Side-chain edits in a minibinder for bacterial 3-dehydroquinate dehydratase

Target sequence: MGYWKGNRVRILLLNGANLNLLGLREPEVYGGTTLAELEEALRAAAQAEGVDLDCFQSNVEGKLVDALQRAAGVKPPEPDLPPGGECAACIFNPGGYTHTSVVLRDAIGGLKLPVYEVHISNVLAREDFRHRSMIGPVAAGSFIGLGMYGYLSALRAAIDRDVRGTGFPPGADR

Starting binder: HHHFTEAEREALREFDAQMFRAFLSLLDGVEVRLKRKRDDGDDDDDGDIDDRLRAAERAMAIIRRILRQ

A model of the two together, with the target as the first chain:
Amino acid sequence: MGYWKGNRVRILLLNGANLNLLGLREPEVYGGTTLAELEEALRAAAQAEGVDLDCFQSNVEGKLVDALQRAAGVKPPEPDLPPGGECAACIFNPGGYTHTSVVLRDAIGGLKLPVYEVHISNVLAREDFRHRSMIGPVAAGSFIGLGMYGYLSALRAAIDRDVRGTGFPPGADR
Amino acid sequence: HHHFTEAEREALREFDAQMFRAFLSLLDGVEVRLKRKRDDGDDDDDGDIDDRLRAAERAMAIIRRILRQ
């Protein structure tokens, strides 16, 4: 009768290339928080709001595509992903794929999954090639240069807009 | 390969700590809201509310540990 955990809405936390090095590489630039600590904090924060957080990181572009497809309710061709399912939204730090991946852009643009783009550093203050985001034009929102707070802000936005349907008006056809 | 002075590195560390403290403040608000909901007698959700309260406390504990390091 009182089984609640099987009814929880899911959100995907997706991290692209090199994010497995978070907290290990250049902590004076990117902070000392590891990816595991980030995932633990965000999963607990989501659970406090009654939401399950599926966490996945890959350096492989195709696995990021498959994770997005599954989160959108589309069965990916190779089911080599950790446990997870259909999600109301995705919080995505694509890493360097941000600036190069037409593949990820097309995946996000063709799916009905709201995706919130996150960058820990302010990429607009760095090299010219980092100023262009392939993901930004198809994202539901972008959080740039806010450290870990960018992930939390994206999580709050996704819960308010895509789980509860409150707060700021959602995108029309998203 | 470093382009930051020590003063700039300290400023980045302080910014990161401020963001974690902002994170704690948001979680405290979630906890307050959940306690009010439980106190208002939503009996059908008591187990779920207790699980969510424990999750808020766990998230804050993780962040406090990060801030101490």

All structures and outcomes here are computational predictions, and none has been confirmed by experiment.

(1) M19I + Q69T is strongly disfavored by the calculation. In the starting binder, M19 of helix 1 rests against target Y149, while the terminal Q69 has no steady partner. The variant cannot be placed reliably on the target. Branched isoleucine may fit the tyrosine less well than flexible methionine, but the edits are not separated.

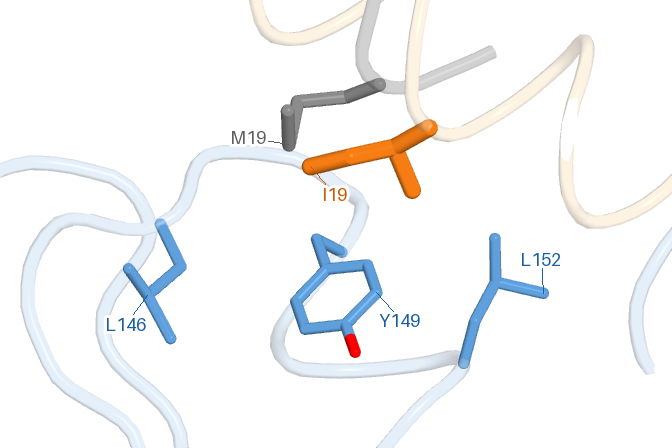
M19I near target L146, Y149 and L152, with the old side chain gray, the new one orange and target residues blue. In every panel, a dashed line is a polar contact in that particular model; the text follows the consensus of the predictions, so the two can differ.

(2) A22L + F23I, in helix 1, is disfavored. Binder A22 lies against target Y149, and F23 covers a nonpolar patch of target L42, A45 and L152. No dependable pose emerges, perhaps because isoleucine cannot fill the ring's place or because leucine crowds the tyrosine.

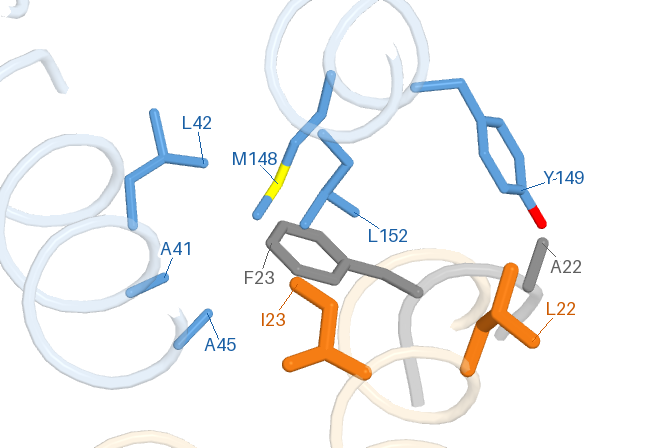
F23I and A22L near target L42, A45, Y149 and L152.

(3) I63V + Q69R is favored and becomes the parent sequence. Shortening binder residue 63 in helix 2 removes only a marginal contact with target A41. The long, positive R69 gains a salt bridge to target E37 and a hydrogen bond to the G32 backbone. These probably outweigh the contacts that binder F23 and V30 lose with target A45 and A48, although neither edit is tested alone.

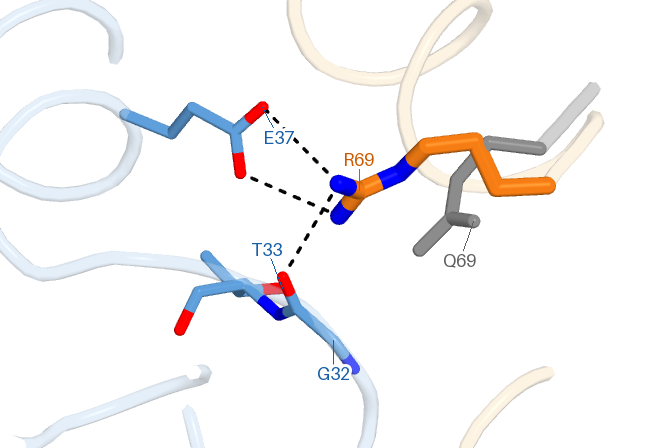
Q69R beside target G32, T33 and E37.

(4) The calculation strongly disfavors R52Q + A56D + A59S, all in helix 2. Binder R52 hydrogen-bonds to the backbone of target A48 and lies along A48, E49 and G50, while A56 grazes target A48 and A59 meets A44. The variant has no reliable placement. Polar groups facing target alanines may be costly, since they give up water without finding a polar side chain to pair with.

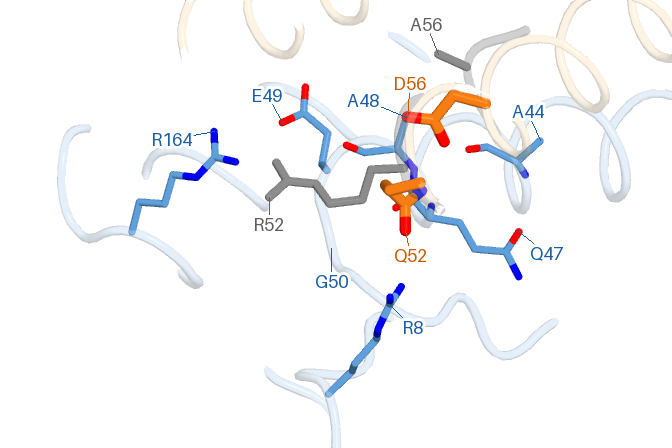
R52Q and A56D near target A44, Q47, A48 and E49, with the variant laid onto the earlier pose.

(5) R13K + A55N is disfavored. In helix 1, K13 reaches target E28, where arginine had no steady contact. In helix 2, N55 keeps target Q47 but trades A48 for A44. Binder R58 loses its hydrogen bond to target Q47 and I66 leaves E37, suggesting that the larger, polar asparagine unsettles this helix.

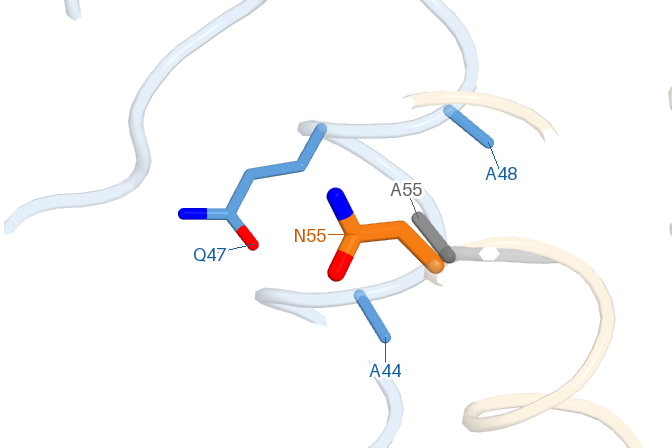
A55N beside target A44, Q47 and A48.

(6) I62L alone is disfavored. Either isomer contacts target E40 and A41 from helix 2, but the surroundings change. Binder R58 gains a salt bridge to target E40, among other new contacts, while F20, F23 and R52 lose target T33, L42 and E49, respectively. The shape of isoleucine seems to matter for seating both helices.

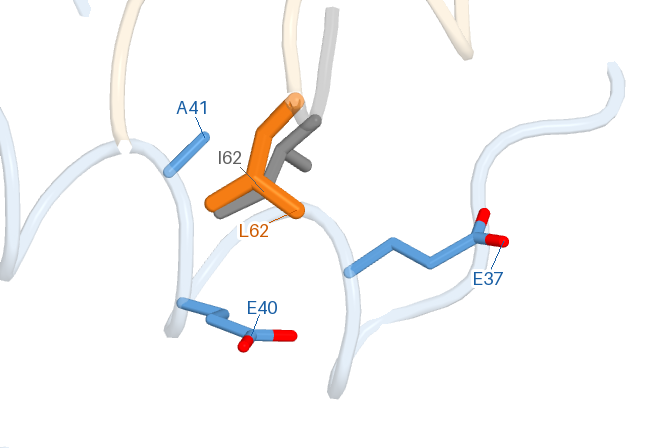
I62L beside target E37, E40 and A41.

(7) F20Y + R52V is strongly disfavored, and its pose is uncertain. In helix 1, binder F20 lies against target T33 and M148, where tyrosine would add a hydroxyl. Valine at 52 cannot make arginine's side-chain hydrogen bond to the target A48 backbone, and it is also a poor helix former. Either edit could be responsible.

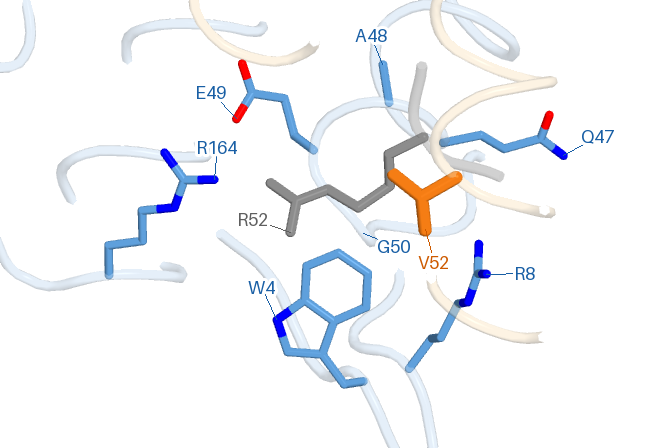
R52V near target Q47, A48, E49 and G50.

(8) The calculation disfavors F23L + I62M. Binder M62 still meets target E40 and A41, but L23 moves from target L42 and L152 to A41 and A45. The binder shifts, gaining contacts near its N-terminus while F20, L26 and L27 lose target M148, L152 and A45. The ring at 23 may help hold helix 1 in register.

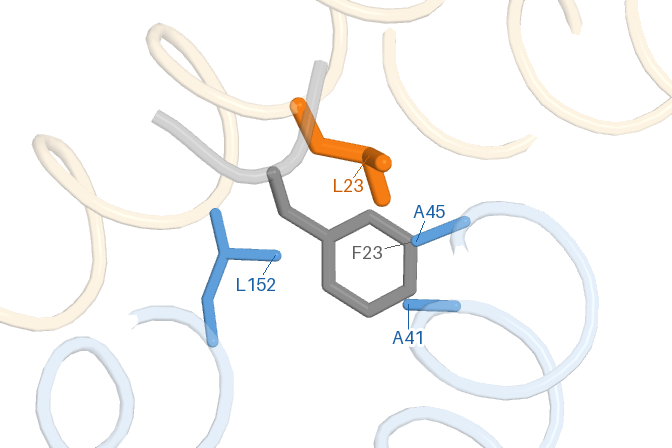
F23L near target A41, A45 and L152, with the old binder laid onto the new pose.

(9) L34I + I62V + R69D is strongly disfavored and yields no trustworthy pose. Binder L34 in helix 1 only brushes target A48, and valine shortens the side chain facing target E40 and A41. Aspartate at 69 puts a negative charge where arginine paired with target E37, so repulsion is a plausible contributor.

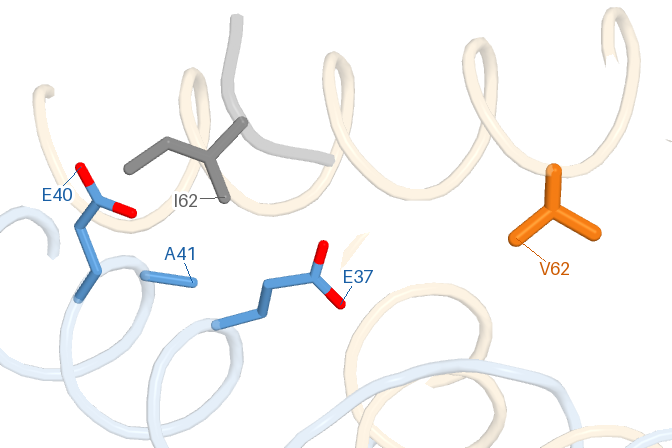
I62V near target E37, E40 and A41, with the variant laid onto the earlier pose.

(10) L27F + I66Y + R69N is strongly disfavored. Bulky rings replace binder L27, against target A45 in helix 1, and I66, against target E37 in helix 2. Neutral asparagine cannot keep the salt bridge to E37. With no reliable pose, crowding and lost charge cannot be told apart.

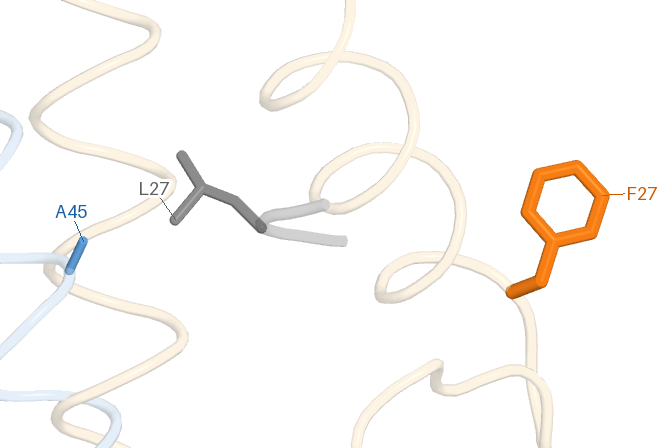
L27F near target A45, with the variant laid onto the earlier pose.

(11) L26Y is favored by the calculation and is carried into the parent sequence. In helix 1, leucine touched target Y149 and L152. Tyrosine keeps L152, extends to target R156 and hydrogen-bonds to E49, so a ring tipped with a hydroxyl appears to suit this border between nonpolar and charged surface. Binder F23 and V30 also regain target A45 and A48, and F15 meets L146.

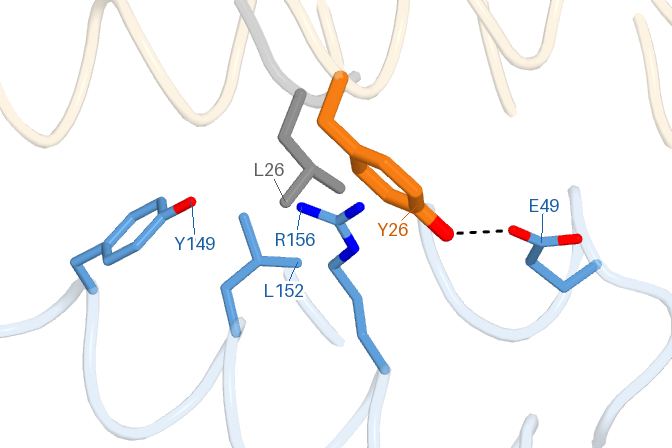
L26Y among target E49, Y149, L152 and R156.

(12) F20L + A22L + F23L, all in helix 1, is disfavored. Binder L22 stays against target Y149, but L20 loses target M148 and scarcely reaches T33, while L23 retains only L152. The likely cause is that leucines cover less of this surface than the rings they replace.

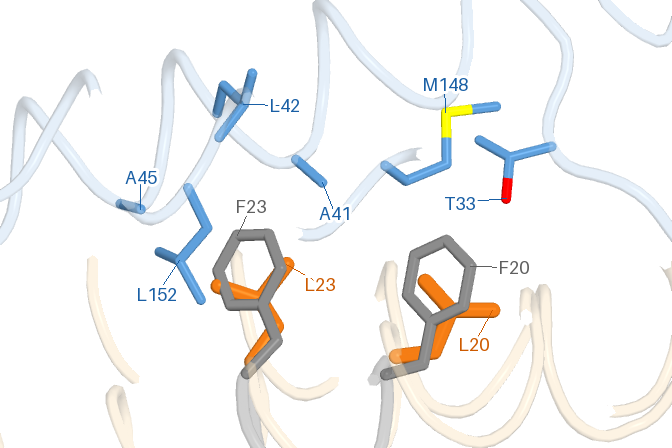
F23L and F20L near target T33, L42, A45, M148 and L152.

(13) F20Y + R52G leaves the calculation essentially indifferent, and the parent sequence is kept. Binder Y20 holds target M148 and hydrogen-bonds to T33. G52 gives up nearly all of arginine's contacts, and binder D48 loses its salt bridge to target R8, though a positive charge near target R164 also disappears. Gains and losses may cancel. R52 is thus dispensable here, and valine becomes the likelier problem in variant 7, although the parent sequence has since changed.

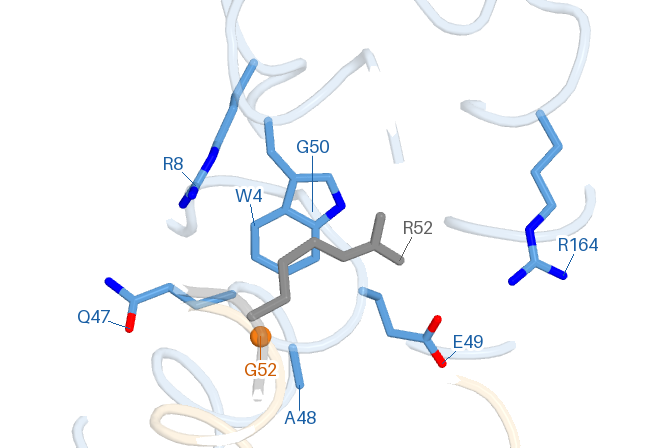
R52G near target R8, Q47, A48, E49 and R164.

(14) A22P + A55L is strongly disfavored. Binder P22 still touches target Y149, and L55 keeps target Q47 and A48 but loses A44. The pose shifts toward target P27 and Y30, while binder F15, M19 and F23 leave target L146, Y149 and A45. Proline may distort helix 1, and leucine may be too large for its site on helix 2.

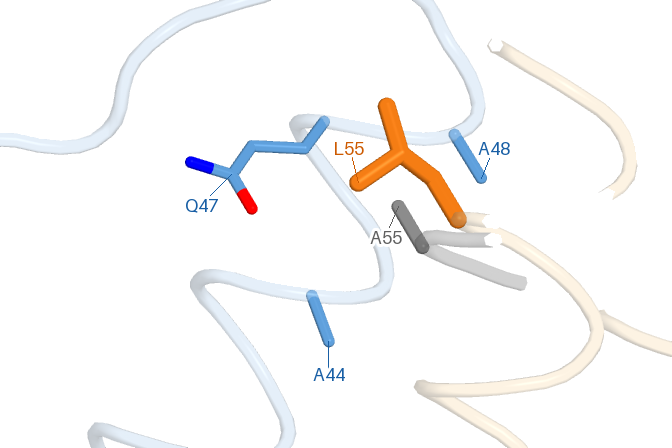
A55L beside target A44, Q47 and A48.

(15) A59L by itself is strongly disfavored. Alanine in helix 2 touched only target A44, whereas leucine also reaches A41 and A45. However, binder F20, A22 and F23 lose target T33, Y149 and L42. The added bulk probably acts as a wedge, gaining local contact at the expense of helix 1.

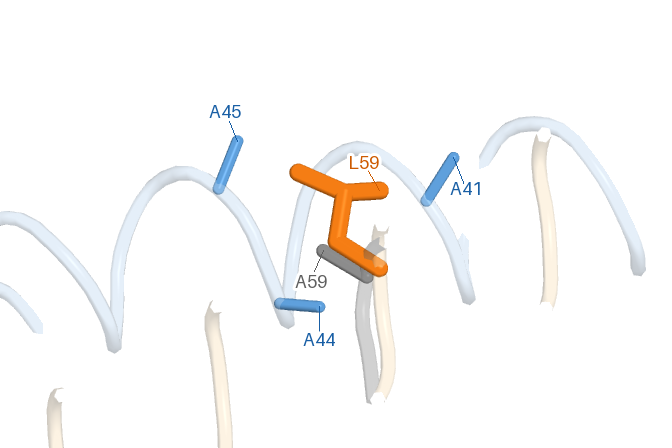
A59L against target A41, A44 and A45.

(16) The calculation disfavors L27F + R58H. Binder F27 meets target A45 as leucine did. In helix 2, H58 exchanges a hydrogen bond to target Q47 for one to E40 and also touches A44. Binder F20 and F23 move toward target L152 and Y149 and away from T33 and L42, while Y26 loses L152, suggesting that the added ring displaces its aromatic neighbors.

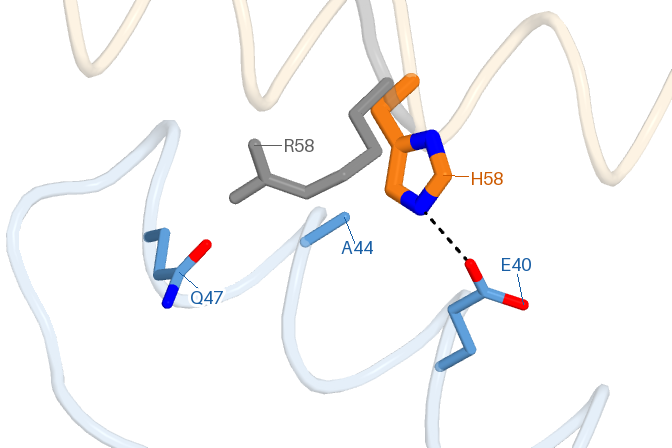
R58H near target E40, A44 and Q47.

(17) L12K + D16F + R58K is favored and is retained. In helix 1, L12 and D16 made only glancing contact with target E28 and M148. K12 now lies against target V29, and F16 against Y30 and G147. K58 gives up the hydrogen bond to target Q47 and rests on A44. Replacing a carboxylate with a ring plausibly extends the nonpolar interface, but no edit is isolated.

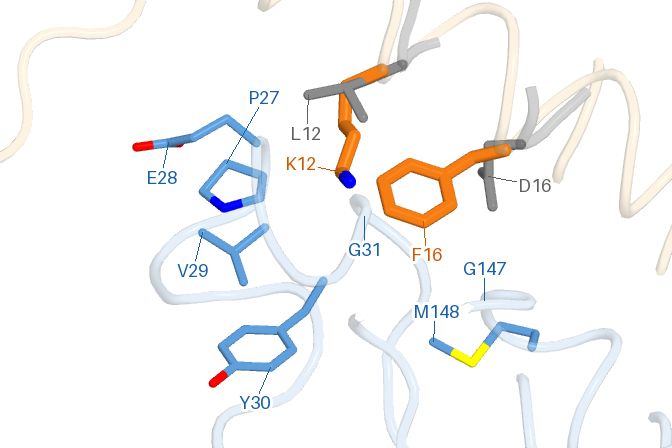
D16F and L12K near target E28, V29, Y30, G147 and M148.

Variant 17 is the best design overall, strongly favored over the start and with a confidently predicted interface. It carries L12K + D16F + L26Y + R58K + I63V + Q69R.

Final binder: HHHFTEAEREAKREFFAQMFRAFLSYLDGVEVRLKRKRDDGDDDDDGDIDDRLRAAEKAMAIVRRILRR

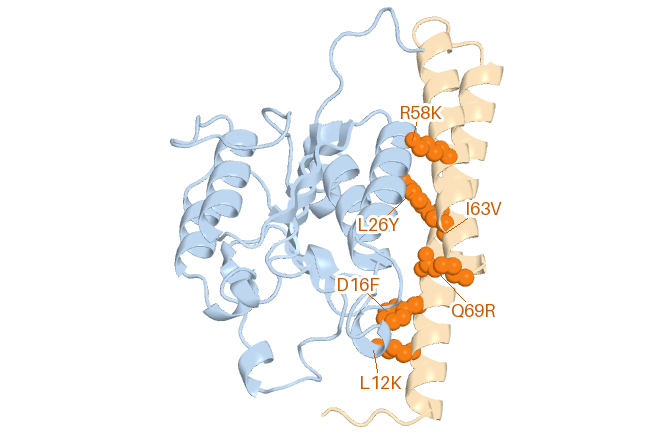
The final complex, with the target pale blue, the binder pale orange and side chains that differ from the start as orange spheres.

Against this target, the predictions favor an aromatic face on binder helix 1. F16 covers target Y30 and G147, F20 covers T33 and M148, and F23 covers L42 and L152. Y26, the only edit shown to help by itself, joins nonpolar contact at target L152 to a hydrogen bond with E49. Binder M19 and A22 against target Y149, and L27 against A45, are best left in place.

On binder helix 2, the predictions favor small side chains at 55 and 59, facing target A44 and A48, and isoleucine at 62, facing E40 and A41. A positive residue at 69 complements target E37, whereas R52 and the hydrogen bond from residue 58 appear less essential. The clearest things to avoid are leucine at 59 or 62. Evidence from combined edits also argues against smaller residues at 20 and 23, proline at 22, a ring at 27 and a negative charge at 69. Added contacts tend to be favored only when the aromatic face stays seated.